Biochemist: The target is a RUN domain-containing protein from jawed vertebrates, possibly just one domain of it: MEVSVGESQIQRIIRDLKDAISELNREHKENGEPITDDNTNLYKCCLKLEYLLQFDQKEKTTFLGSRKDYWDYFCNCLAKVKGANDGIRFVKSIPELKTSLGKGRAFIRYSLVHQRLADTVQQCLMNEKLTSDWYYARSPLLKSHLGSDIVDHLYELNEVQFDLASRGHDLDATWPTFAR

The starting design is a 72-residue minibinder: MEYLTAEQLEARLAEFGEPSDDPQAIFSVYLKLKGIAALPAAGSSEEEYLASLRRLYKVFRAAMQRAKERNQ

Predicted complex (target, then binder):
Amino acid sequence: MEVSVGESQIQRIIRDLKDAISELNREHKENGEPITDDNTNLYKCCLKLEYLLQFDQKEKTTFLGSRKDYWDYFCNCLAKVKGANDGIRFVKSIPELKTSLGKGRAFIRYSLVHQRLADTVQQCLMNEKLTSDWYYARSPLLKSHLGSDIVDHLYELNEVQFDLASRGHDLDATWPTFAR
Amino acid sequence: MEYLTAEQLEARLAEFGEPSDDPQAIFSVYLKLKGIAALPAAGSSEEEYLASLRRLYKVFRAAMQRAKERNQ
Repeated sequence: MEVSVGESQIQRIIRDLKDAISELNREHKENGEPITDDNTNLYKCCLKLEYLLQFDQKEKTTFLGSRKDYWDYFCNCLAKVKGANDGIRFVKSIPELKTSLGKGRAFIRYSLVHQRLADTVQQCLMNEKLTSDWYYARSPLLKSHLGSDIVDHLYELNEVQFDLASRGHDLDATWPTFAR
Repeated sequence: MEYLTAEQLEARLAEFGEPSDDPQAIFSVYLKLKGIAALPAAGSSEEEYLASLRRLYKVFRAAMQRAKERNQ
């Protein structure tokens, strides 16, 4: 069996995500304090997760030509899930966020603070039809074993407390800016 | 609100998950039990609470895998 170059890179990114999450757990356990915006491992975790959420994502735009990103995927996955829209409402209420990607980053931060990120991703991956509307077949989100690994790693974050700024004017930037 | 030991929570999840083939139903029950498990029992330590969450998650994932196999 031949593993493609893209799949090898994806498995490395998933391992990097696991390592960053493991370091967040270690730091939180040793210090007893919430993880804040200036944490290097938080930055790595969010960067690796974002890469996975964007890999082989289908290109979608609004009628006016604005690019959709994984924020819009989350919104669609959660639209009919009772009790799941408080994070979506919160992010929509932030007037400084201009882009789909910036809203996606804000939603990840909200989900980390409320210890719902793994639950959210699990809910979305269970909807294979919708996920296939947003991602090509090589996406880790459509490969059952890779998706399961990602969710398992994310569930370890439920043991970590986060104290992240609720508003981030740099979230629309090209590079993730989870620090203040 | 009812507080459960880790063993009681695990037993409830194991019994619930065995007969269901519907992943959304399994996940919905997991989320409800997670809400109950988040309320520490009197005398519970943080370690016991976290151990309960880890067990809950493992039982949930096993139920999801069994449901996937039954639907093939």

Where do they meet?

Structural biologist: On a helical surface of the target, with D119, Q122, Q123 and M126 in one stretch and S148, D152, Y155 and E159 in another. The binder faces it with its second and third helices. Every structure and change in binding here comes from computation, not measurement.

Biochemist: What do T5S, K34R and R61K do together?

Structural biologist: Predicted binding is much stronger. On helix 2, R34 keeps the lysine's salt bridge to target D119 but drops its hydrogen bond to the Q115 backbone. On helix 3, K61 engages target S148 and D152 as the arginine did. Loop position 5 has no lasting contact either way. Both swapped side chains remain positive beside acidic partners, but the contacts don't explain the gain or single out an edit. This candidate becomes the current lead.

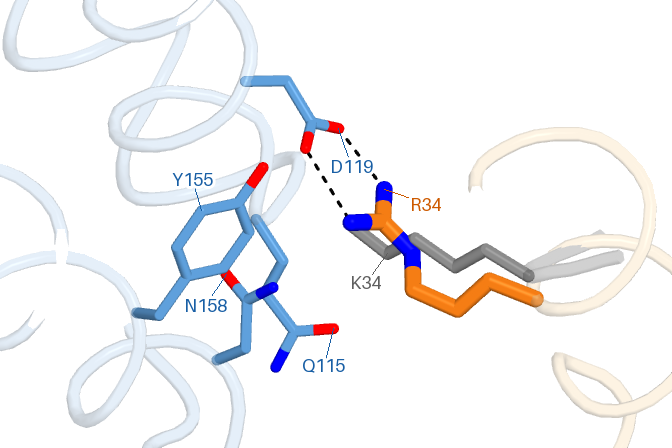
K34R near target Q115, D119, Y155 and N158, with the old side chain gray, the new one orange and target residues blue. The close-ups each come from a single predicted structure, whose polar contacts are dashed; the description keeps to bonds found in a majority of the models.

Biochemist: And P23V, F27V and L31Q?

Structural biologist: Predicted affinity falls sharply, and no reliable pose emerges. All are on helix 2. In the lead, F27 lies against target D119, Q122, Q123 and M126, while P23 and L31 only graze M126 and D119. Valine probably cannot cover the ring's footprint, though the other edits may contribute.

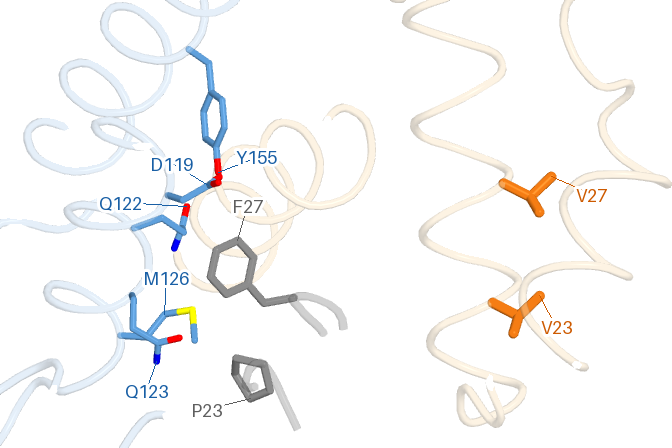
F27V and P23V overlaid on the lead's pose, with target D119, Q122, Q123 and M126.

Biochemist: What about L50M alone, on helix 3?

Structural biologist: It is predicted to impair binding severely. Methionine rests against target E159 just as leucine does, so the contacts offer no explanation. L50 stays.

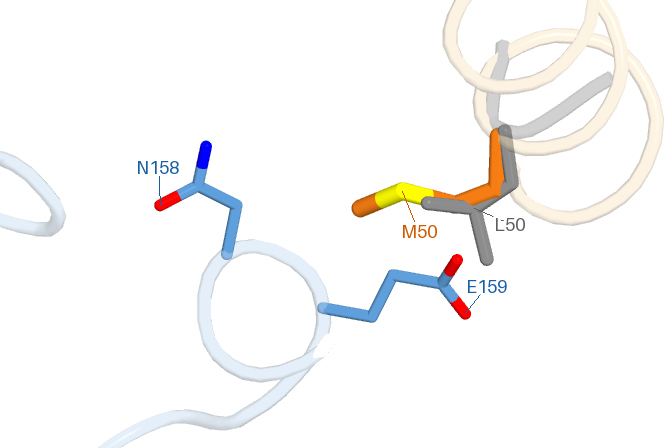
L50M beside target N158 and E159.

Biochemist: How do P23R, L50W and R54K fare?

Structural biologist: They make a far poorer predicted binder, with no dependable placement. In the lead, P23 brushes target M126, L50 leans on E159, and R54 forms a salt bridge with E159 despite the like charge of target K29 nearby. Tryptophan's bulk or lysine's shorter reach might disturb that corner, but the effects can't be separated.

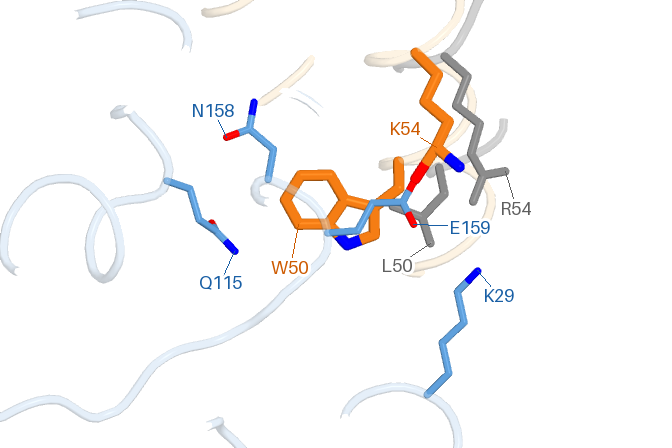
R54K and L50W with target K29, Q115, N158 and E159.

Biochemist: Suppose we take R34E, L50F and Y57Q.

Structural biologist: That is computed to be highly unfavorable, and the pose becomes uncertain. Glutamate puts a negative charge where R34 pairs with target D119, which plausibly repels. The candidate also swaps the leucine against E159 and removes Y57, a helix 3 residue that hydrogen-bonds to target D152 and packs against Y155.

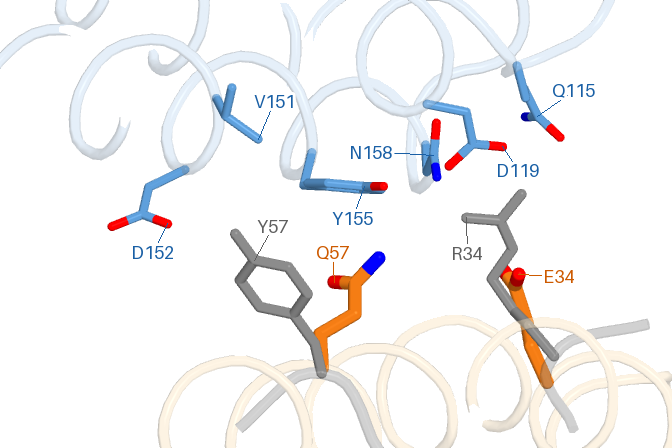
Y57Q and R34E superposed on the lead's pose, with target D119, D152 and Y155.

Biochemist: What happens with I36R?

Structural biologist: Predicted affinity rises. Neither side chain at this helix 2 position holds a contact with the target, so the reason is unclear; an effect on the binder's own surface or overall charge is possible. R36 joins the current lead.

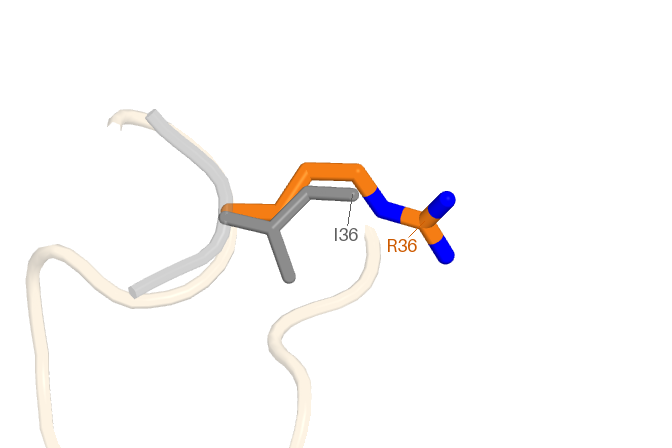
Close-up of I36R, with no target residue near enough to draw.

Biochemist: And Y57F?

Structural biologist: Predicted binding is much weaker, with no trustworthy pose. Phenylalanine keeps the ring that meets target Y155 but lacks the hydroxyl that bonds to D152. As that is the only difference, the hydroxyl appears to be important, and Y57 stays.

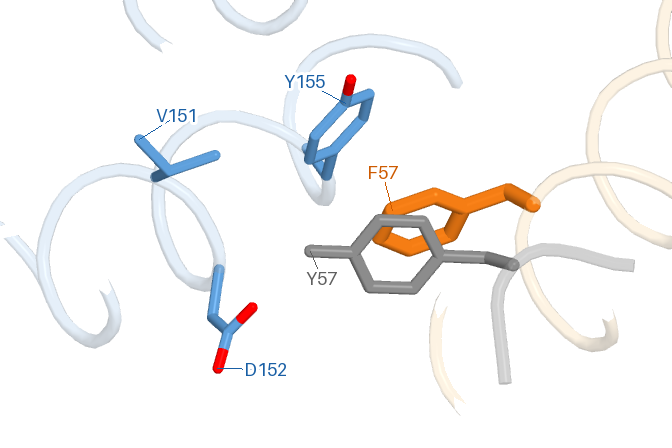
Y57F beside target V151, D152 and Y155.

Biochemist: What comes of F27Y, R34N and K68Q?

Structural biologist: They are predicted to impair binding greatly, leaving the complex poorly defined. Tyrosine adds a hydroxyl to the ring lying by target Q122 and M126. Asparagine removes a positive charge near target R116, but also the salt bridge to D119. Glutamine replaces the helix 3 lysine that hydrogen-bonds to target S144. Any of these could be responsible.

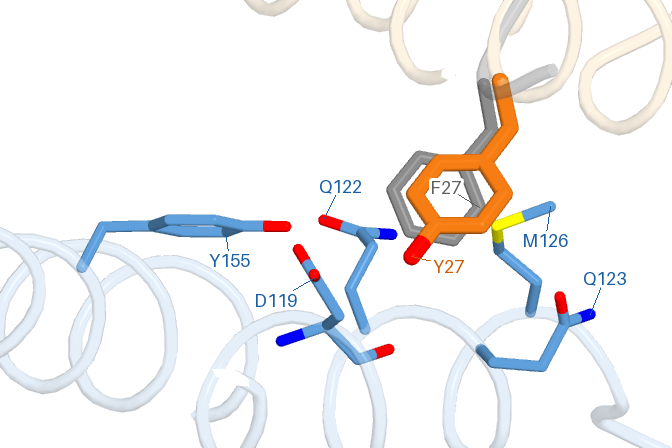
F27Y placed on the lead's pose, among target D119, Q122, Q123 and M126.

Biochemist: How about V29L, L50H and K58A?

Structural biologist: This candidate is a better predicted binder. In the current lead, L50 no longer touches the target consistently, whereas H50 settles against target E159. A polar ring may suit that acidic neighbor. Binder positions 29, on helix 2, and 58, on helix 3, stay out of contact, yet could matter indirectly. All three edits are carried forward.

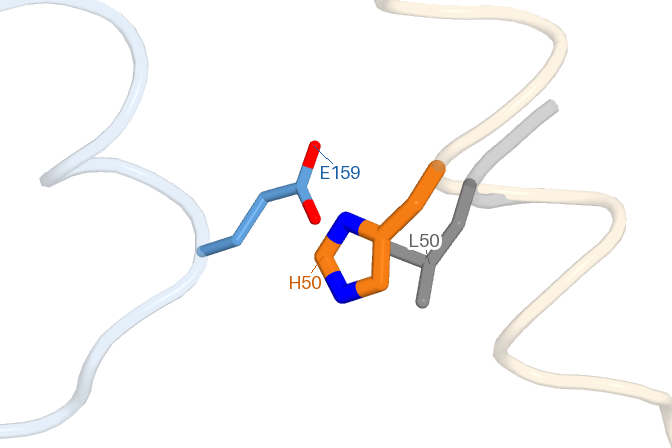
L50H next to target E159.

Biochemist: What do the loop edits P19S, S20P and L39A do?

Structural biologist: Predicted binding is essentially unchanged. None of these positions engages the target before or after, and the loops seem to tolerate moving a proline and trimming a leucine. The lead stays as it is.

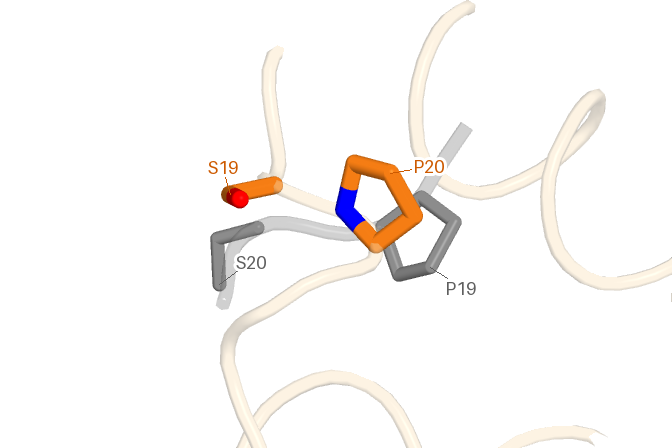
P19S and S20P, with the old binder laid onto the new pose and no target residue within drawing range.

Biochemist: And H50M?

Structural biologist: Predicted affinity falls. Both residues pack against target E159, so merely reaching it is apparently not enough. Methionine has now lost to both leucine and histidine, perhaps because its flexible chain is costlier to hold in place. H50 is retained.

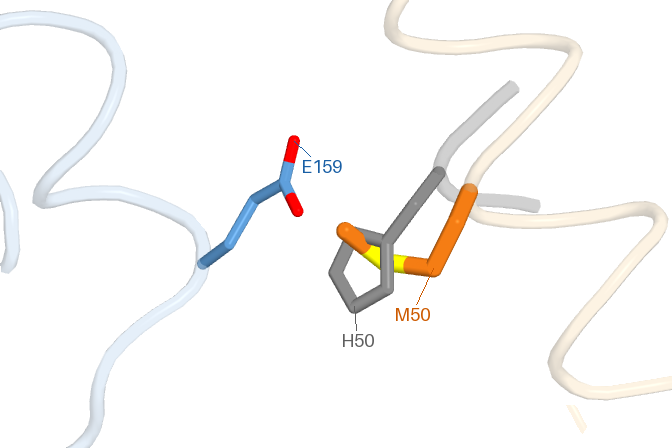
H50M alongside target E159.

Biochemist: What about P23N, Q24M and F27L?

Structural biologist: The combination is computed to be strongly unfavorable, and the binder finds no convincing position. In the lead, Q24 on helix 2 hydrogen-bonds to target Q123 and lies against M126, which P23 just skims. Methionine lacks the amide for that bond, and leucine lacks F27's broad, flat face. Either loss could weaken this patch.

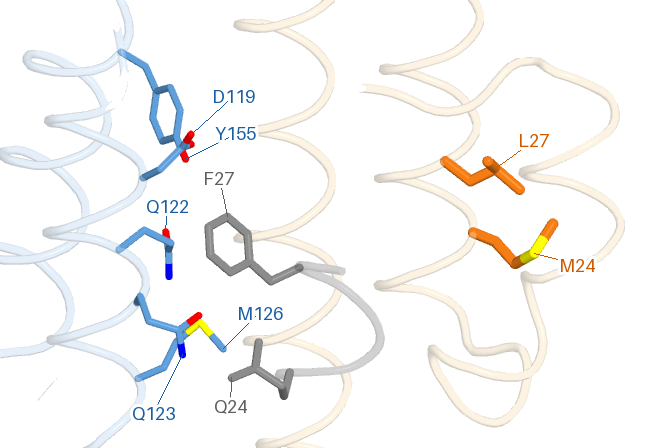
F27L and Q24M overlaid on the lead's pose, with target Q122, Q123 and M126.

Biochemist: How does Y57K fare?

Structural biologist: It gives a far poorer predicted binder. Lysine still lies against target Y155, but the hydrogen bond to D152 disappears and no salt bridge replaces it. Binder H50 also loses E159, and K61 loses its bond to S148. Tyrosine may therefore help seat helix 3 in a way that a complementary charge cannot.

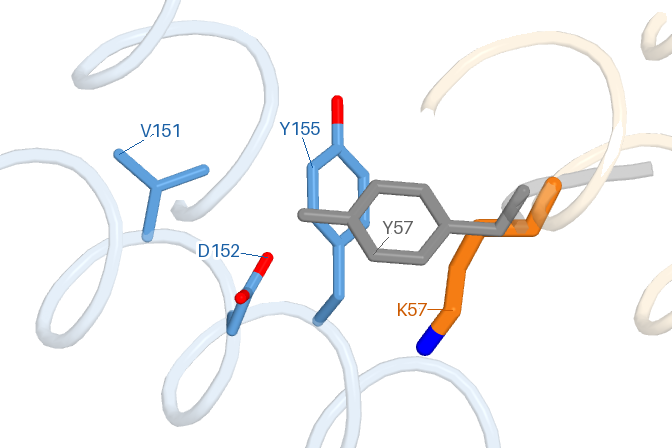
Y57K near target V151, D152 and Y155.

Biochemist: And L31F, R54I and M64F?

Structural biologist: Predicted affinity drops steeply, with no well-defined pose. Isoleucine cannot make R54's salt bridge to target E159. Stiff rings also replace L31, which grazes target D119, and helix 3's M64, which nestles against M126. Lost charge pairing, crowding or both could be at work.

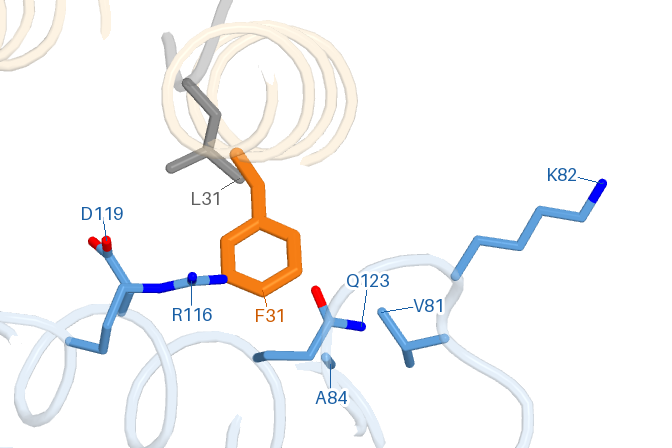
L31F with target V81, K82, A84, R116, D119 and Q123.

Biochemist: What does A62E do?

Structural biologist: It leaves predicted affinity about the same. This helix 3 position makes no stable target contact as alanine or glutamate, so the added charge presumably has little to act on. It is not adopted.

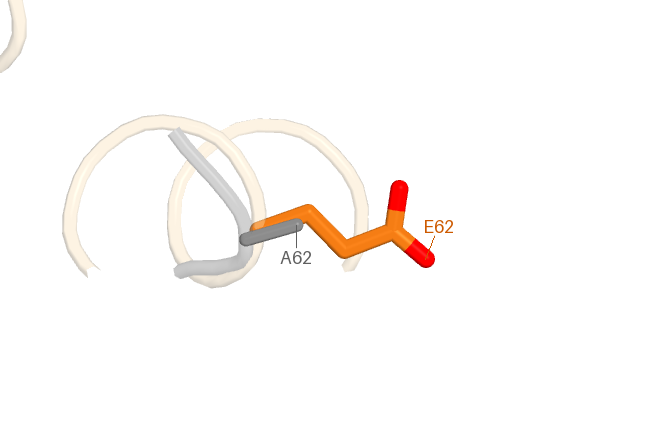
Close-up of A62E, with no target residue close enough to show.

Biochemist: What about Q24A, L31M and Y57K?

Structural biologist: Predicted binding is far weaker, and the pose is unreliable. Alanine removes the amide that bonds to target Q123, methionine alters a glancing contact with D119, and lysine displaces the tyrosine serving D152 and Y155. Y57K is very unfavorable alone, so this says little about its companions.

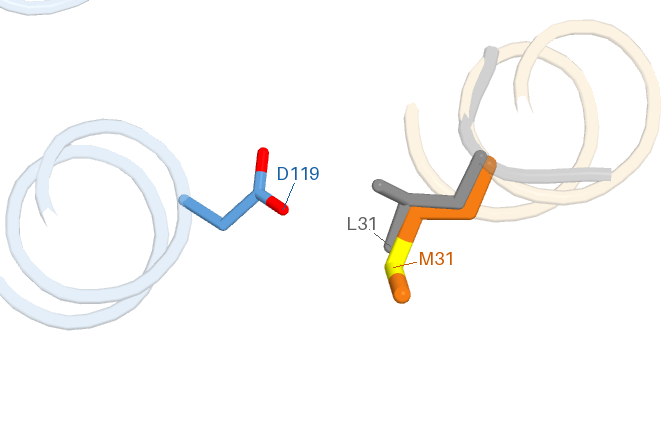
L31M superposed on the lead's pose, near target D119.

Biochemist: Which design comes out best overall?

Structural biologist: The one carrying T5S, V29L, K34R, I36R, L50H, K58A and R61K. Its predicted binding is much stronger than the starting design's, and its interface is modelled with confidence. Its sequence is: MEYLSAEQLEARLAEFGEPSDDPQAIFSLYLKLRGRAALPAAGSSEEEYHASLRRLYAVFKAAMQRAKERNQ

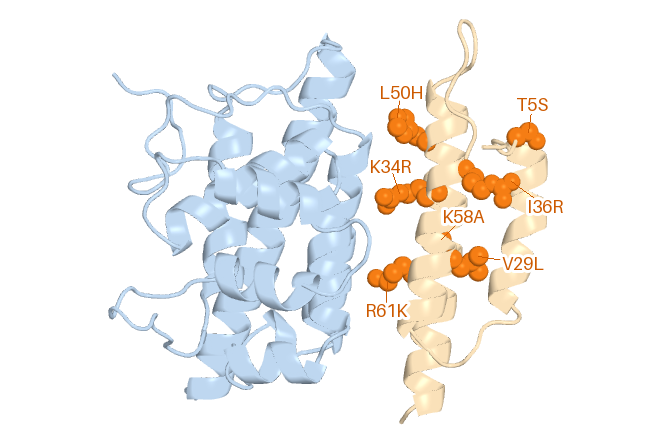
The final complex, with the target pale blue, the binder pale orange and side chains that differ from the start as orange spheres.

Biochemist: So what does this target want from a binder?

Structural biologist: The predictions favor a core of aromatic side chains flanked by positive charges. The clearest preference is tyrosine at binder position 57, with its ring on target Y155 and its hydroxyl on D152. Binder R34, R54 and K61 pair with target D119, E159 and D152 respectively, and histidine at 50 does better than methionine against E159.

Around target M126, the favored design keeps F27, M64 and Q24, whose amide bonds to Q123. Binder Y30 and F60 pack against target Y155 and Q122, and K68 bonds to S144. Support for these is less direct, since Y30 and F60 are never edited and the others change only in combinations.

The predictions argue against phenylalanine or lysine at 57 and methionine at 50 and, more tentatively, against replacing F27 or removing the positive charges at 34 and 54. Positions outside the interface look more forgiving, and arginine at 36 shows that one can even improve predicted binding.